Mutating a minibinder against a Moorena DUF4168 protein

The target was a DUF4168 domain-containing protein from an unclassified Moorena.

Target sequence: MVGCSSSPDPDPTAAIPTVASSEVKSQELKNYAKAVLAIDQNRQGVYEDIQELTKDKDKIVPEINCTQVKTIAALRRNIRDLAVNYCNRSKTIAESHDLTISRFNSITVSAQSDQKLQRRIHNELVRLQQN

Starting minibinder: MAEEDDDEVSEEEVRRRLRDSEEAFAVEAFFERLVLMFYRYVLRNGGSGRVRRWARRWLRFFR

Predicted starting complex, target first:
Amino acid sequence: MVGCSSSPDPDPTAAIPTVASSEVKSQELKNYAKAVLAIDQNRQGVYEDIQELTKDKDKIVPEINCTQVKTIAALRRNIRDLAVNYCNRSKTIAESHDLTISRFNSITVSAQSDQKLQRRIHNELVRLQQN
Amino acid sequence: MAEEDDDEVSEEEVRRRLRDSEEAFAVEAFFERLVLMFYRYVLRNGGSGRVRRWARRWLRFFR
């Protein structure tokens, strides 16, 4: 209706506020990078499990998107179970690194277009892998 | 074809199984780019054996 063409869509990802790079504290950034690596390790294992379950090497392994409940609901049961477990475990991993899910999401979404934040995250990842 | 009932779950059922479904976990699209860029950096510039193995495994999915 009024002036703006924004859509009032109840998409959970649309509710994720962005943060400026300067608003991400050094401790948060370190914890975020640790969580990213731990979640990625879990994610790689899940993708391998899905690939084995599909048996059809020509099929692209479906992208698991924890924000897209409809997509998860449409997966075959054994793949859906892996996806739900991945999403739940990943939330636990982020929380174990002193991040709320809301904060983790805000940093993730902001880094899509914030080069300074991307560089800061990259530097932390490099620092972590050296140990 | 015995999987048709199992393939027709509602969004409500999925939300019930997800922890804190109000706070969807929004990592996948950017996560792939951020992590992929990092893994390419590690393979090009050096890194721990563990992280290099993770990088090679990840690139198998992305090419």

Every structure and every effect on binding here was a prediction model's presumably sensible estimate, and none was measured.

Design 1. F25Q ranked far worse than the starting design. In a loop of the binder, F25 had rested against the target's C66, S90, K91, I101 and F104. With glutamine there, the model could not place the binder with confidence. That partly hydrophobic site probably needed a large nonpolar ring, which a flexible, polar amide could not replace.

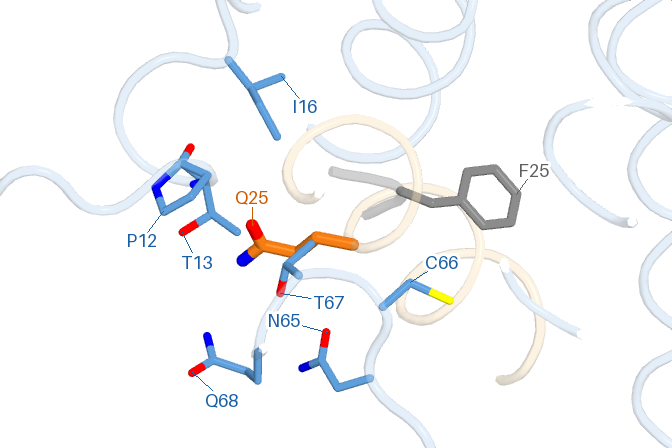
F25Q overlaid on the earlier pose near target N65, C66 and T67, with the old side chain gray, the new one orange and target residues blue. Only one of the repeated predictions is pictured each time, with dashes for its possible hydrogen bonds; some don't hold up in repeat predictions, and the text doesn't count them.

Design 2. Y41R gave a poorer predicted binder than the starting design. On the binder's third helix, the tyrosine had covered both H122 and V126 of the target. Arginine kept touching H122 and formed a hydrogen bond with it, but let go of V126. The new bond apparently did not make up for losing an aromatic face against the valine.

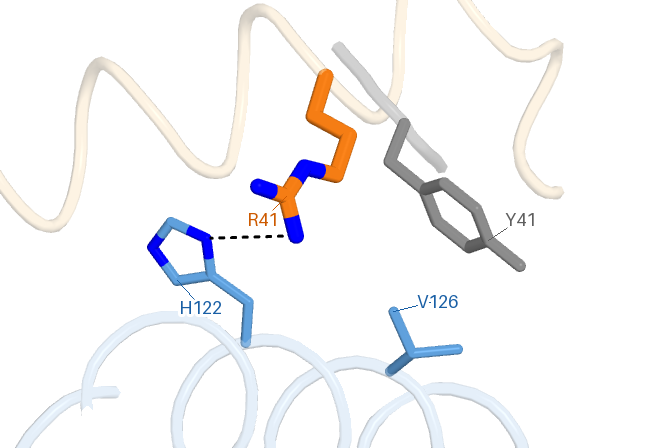
Y41R with target H122 and V126.

Design 3. D20Q also ranked worse. The binder's loop residue D20 had made a backbone hydrogen bond to target K91, while sitting near the like charge of target E95. Glutamine removed that repulsion, but lost the bond and only grazed the target's C66, T67, V69 and K91. The short aspartate may have helped shape the loop, which could have mattered more than its awkward charge.

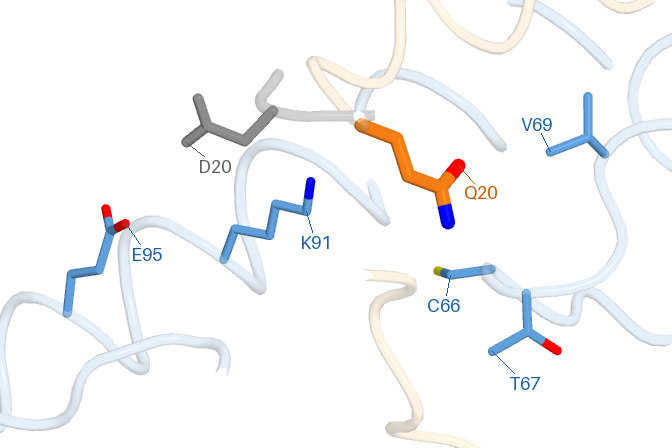
D20Q with target C66, T67, V69, K91 and E95.

Design 4. With R17Y, the design was a poorer predicted binder. R17, on the binder's second helix, had formed a salt bridge with target D81 despite lying close to target R80. Tyrosine preserved the packing on the target's V84 and the backbone hydrogen bond to its N88, but had no charge to offer D81. The attraction seemed to have been worth more than the neighboring repulsion cost.

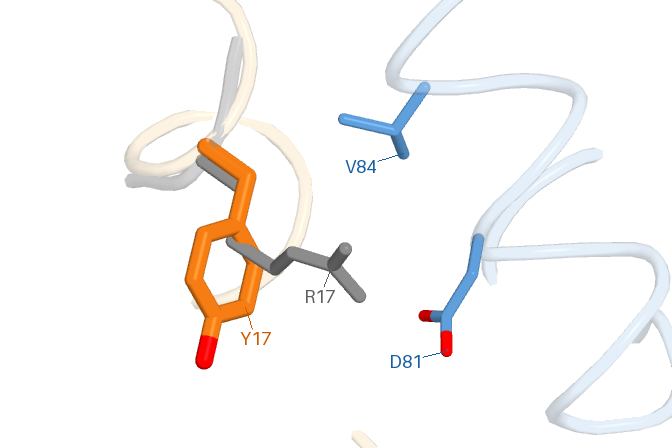
R17Y with target D81 and V84.

Design 5. F61L ranked better and became the current lead. On the binder's fourth helix, phenylalanine had lain against the target's Y47, E48 and Q51. Leucine kept the first two and traded Q51 for Q44, while binder E28 gained a salt bridge to target R43. A smaller, helix-friendly side chain perhaps sat more comfortably on this largely polar surface, though the contacts did not single out a cause.

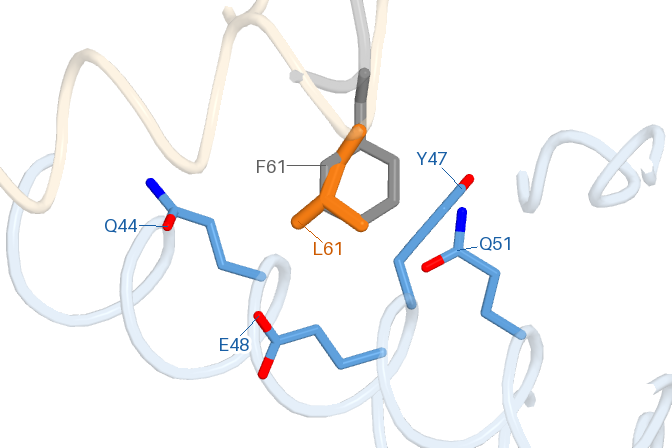
F61L with target Q44, Y47, E48 and Q51.

Design 6. G46T ranked far worse than the current lead. G46, in the loop between the binder's third and fourth helices, had only brushed target Q129, and threonine made no lasting contact. Nearby, binder F38 came away from target L37, and binder Y41 from target H122. Glycine can adopt backbone angles that strain other residues, so threonine may have distorted the turn and disturbed the helix leading into it.

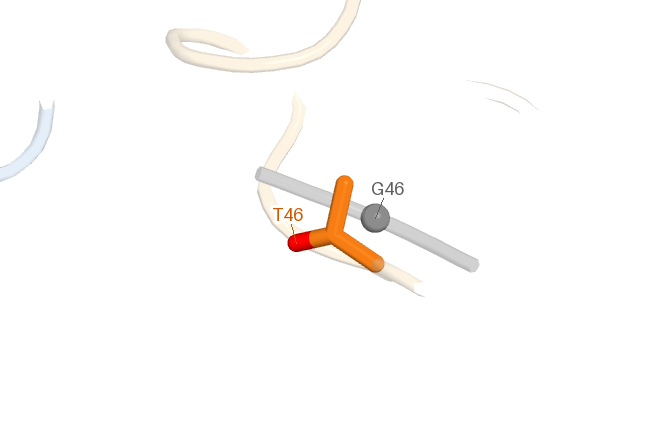
G46T, with the old binder overlaid on the new pose and no target residue near enough to show.

Design 7. F62Y made a much poorer predicted binder. Near the end of the binder's fourth helix, F62 had packed against the target's R43 and Y47. Tyrosine hydrogen-bonded to R43 instead, and both packing contacts went. Farther away, the binder's R19, A24 and A26 lost backbone hydrogen bonds to the target. Accommodating the extra hydroxyl may have pulled the ring from its seat and unsettled the wider interface.

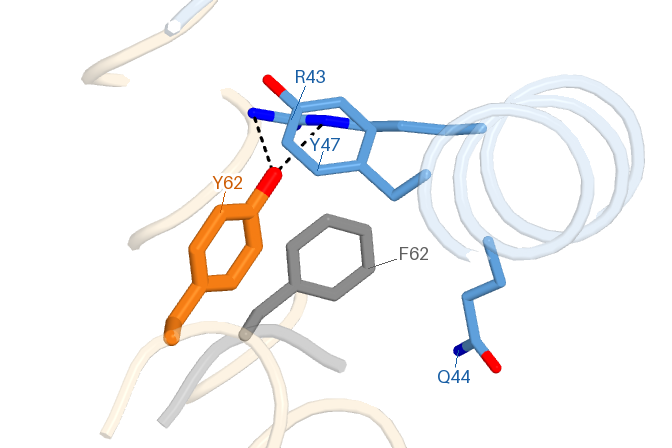
F62Y with target R43, Q44 and Y47.

Design 8. R19L ranked far below the current lead. From its binder loop, R19 had made a salt bridge to target E95, a hydrogen bond to target T92 and backbone hydrogen bonds to the target's N88 and K91. Leucine retained only the bond and packing with N88. This polar stretch of the target appeared to suit a long, charged hydrogen-bond donor, and leucine had neither the reach nor the chemistry.

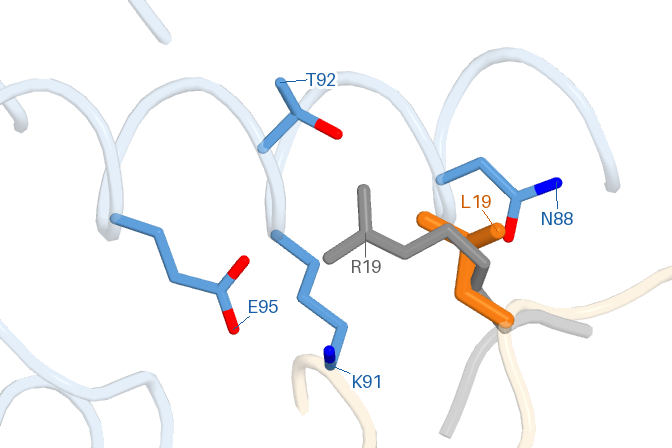
R19L with target N88, K91, T92 and E95.

Design 9. E11F ranked about level with the current lead and was not kept. On the binder's second helix, glutamate and phenylalanine both leaned on the target's V69 and K70. Glutamate had made no salt bridge with that lysine, so there was none to lose, and the ring found no additional partner. The position seemed tolerant of quite different chemistry.

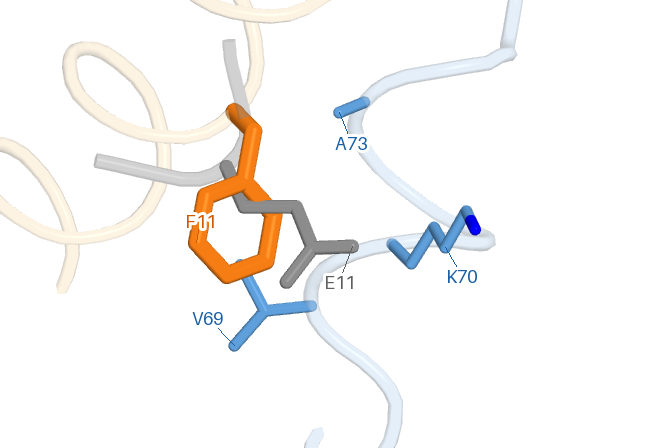
E11F with target V69, K70 and A73.

Design 10. E32W was a far poorer predicted binder. E32, on the binder's third helix, had packed on target R43 and formed a salt bridge with it, although target E63 was close by. Tryptophan kept only the packing, and binder L61 and F62 lost contact with the target's Q44 and R43, respectively. The missing charge pair, perhaps together with the added bulk, probably outweighed any relief from repulsion.

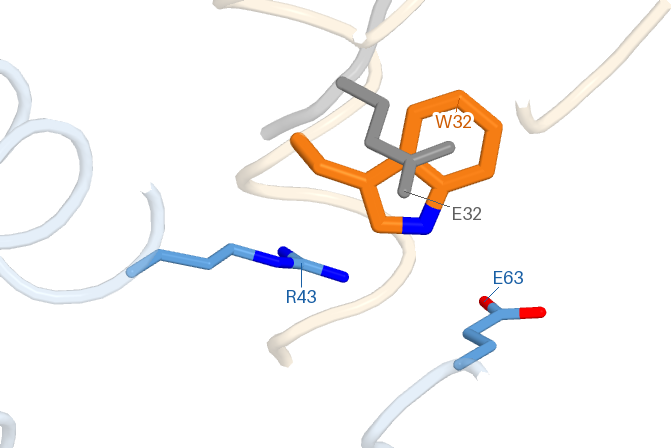
E32W with target R43 and E63.

Design 11. E4D left the ranking essentially unchanged, and the current lead stayed. Neither acid held a stable contact with the target from this spot on the binder's first helix. Shortening a side chain away from the interface while keeping its charge presumably altered little.

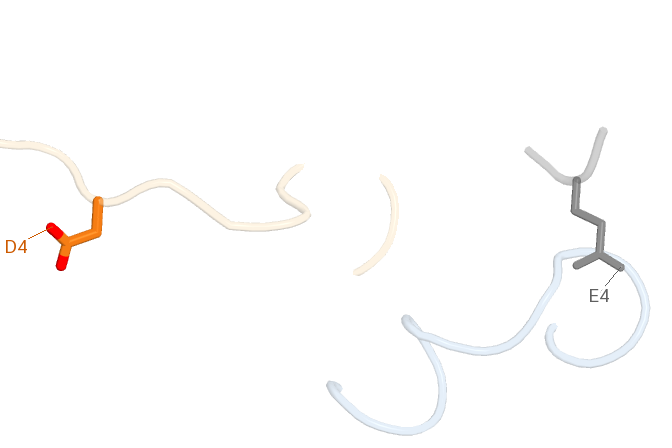
E4D, with the old binder overlaid on the new pose and no target residue within drawing range.

Design 12. G46Y ranked far worse. Where the binder's glycine had made just a glancing contact with target Q129, tyrosine left the model without a reliable arrangement of the complex. There were thus no new contacts to interpret, but the result agreed with the suggestion from threonine that this turn depended on glycine.

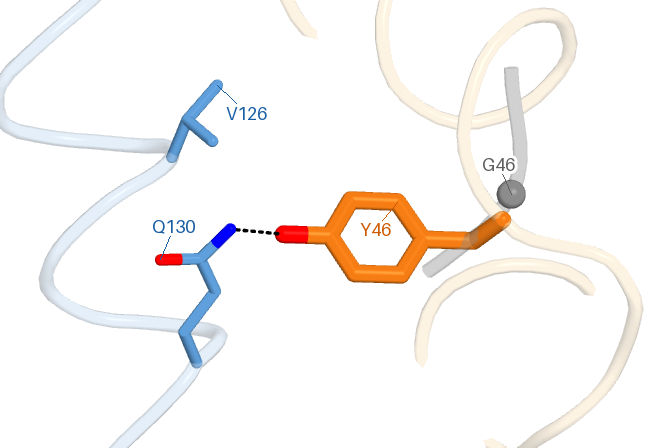
G46Y with target V126 and Q130.

Design 13. L34N produced a much poorer predicted binder. L34, on the binder's third helix, had made a hydrophobic contact with target I121. Asparagine hydrogen-bonded to the target's Q118 and H122 instead, the binder shifted, and the salt bridge from binder E32 to target R43 broke. The leucine had probably helped hold the helix in place, a job the polar contacts did not take over.

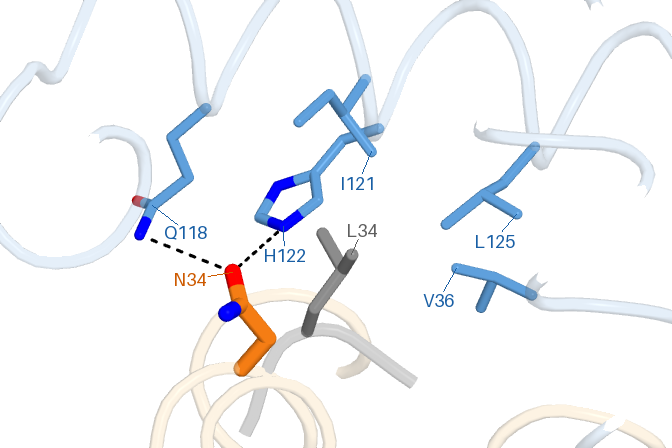
L34N with target V36, Q118, I121, H122 and L125.

Design 14. G46A, too, ranked far worse. Adding just a methyl group to the binder's loop, beside target Q129, left no trustworthy pose. Alanine, threonine and tyrosine differ widely in size and polarity, so their shared outcome suggested that the turn needed glycine's backbone freedom, or had no room for any side chain.

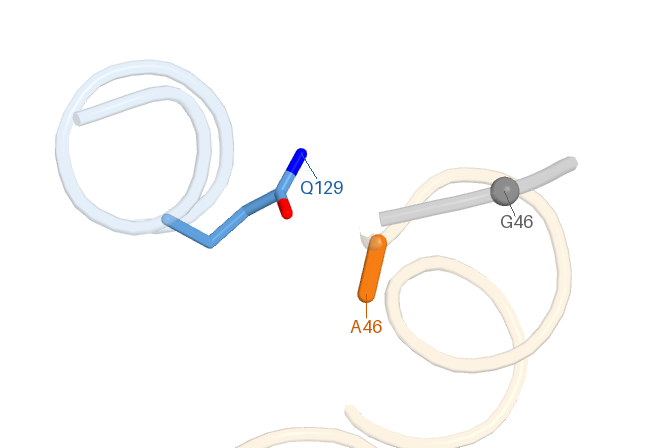
G46A overlaid on the earlier pose beside target Q129.

Design 15. W54R was a better predicted binder and became the current lead, with F61L carried along. On the binder's fourth helix, tryptophan had packed on and hydrogen-bonded to target Q41, and made a backbone hydrogen bond to target Q44. Arginine gave up those bonds but stayed against Q41. It also packed on target L37, hydrogen-bonded to that residue's backbone and formed a salt bridge with target D40. The gain plausibly came from a long side chain that could lie along the target's helix and present a positive tip to its aspartate.

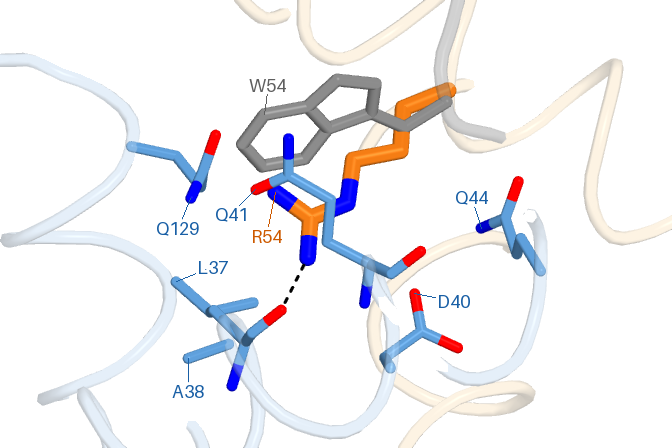
W54R with target L37, D40, Q41 and Q44.

Design 16. Y39I ranked far worse than the current lead. From the binder's third helix, Y39 had both packed on target D40 and hydrogen-bonded to it. With isoleucine, no dependable pose emerged. A shorter, branched hydrocarbon could not donate a hydrogen bond to the aspartate, and the loss of the ring may have mattered as well.

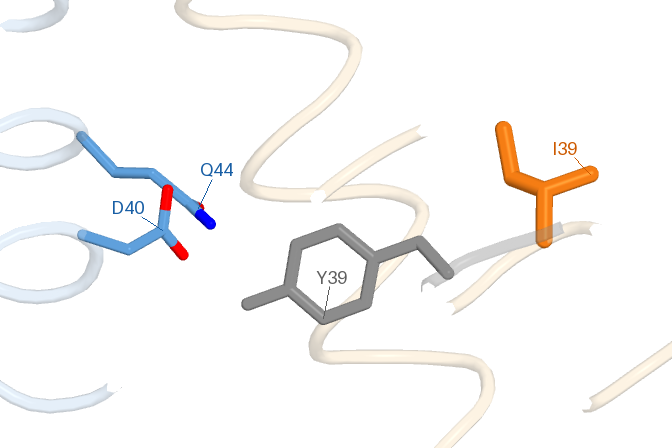
Y39I overlaid on the earlier pose near target D40 and Q44.

The best design overall was F61L/W54R. It ranked far better than the starting design, and its interface was predicted with confidence.

Final sequence: MAEEDDDEVSEEEVRRRLRDSEEAFAVEAFFERLVLMFYRYVLRNGGSGRVRRRARRWLRLFR

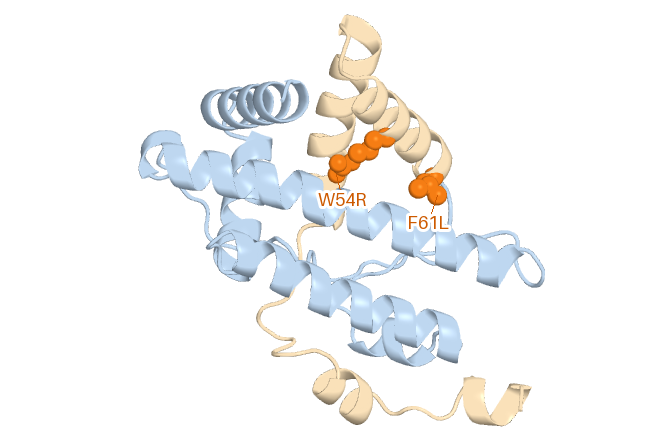
The whole final complex, with the target pale blue, the binder pale orange and the mutated side chains L61 and R54 as orange spheres.

So what did this target want from a binder? The predictions favored nonpolar anchors: the ring of binder F25 against target I101 and F104, binder L34 on target I121, and the aromatic face of binder Y41 over target H122 and V126. On the fourth helix, they preferred leucine to phenylalanine at position 61, but phenylalanine to tyrosine at 62, against target R43 and Y47. The binder's F30, F31 and F38 also packed extensively, though they were never varied.

Around those anchors, the predictions favored matching the target's charges. Its D40 suited a tyrosine at binder position 39 and an arginine at 54, its R43 a glutamate at 32, and its D81 an arginine at 17. Arginine was also preferred to leucine at 19, although its salt bridge to target E95 was absent from the final model. Binder positions 4 and 11 each tolerated the one mutation tried.

The predictions argued against trading an anchor's packing for a new hydrogen bond, and against removing a charge merely because a like charge lay nearby. They also favored leaving the binder's D20 and especially G46 alone, since a loop residue with little direct contact may still set the shape on which the interface depends.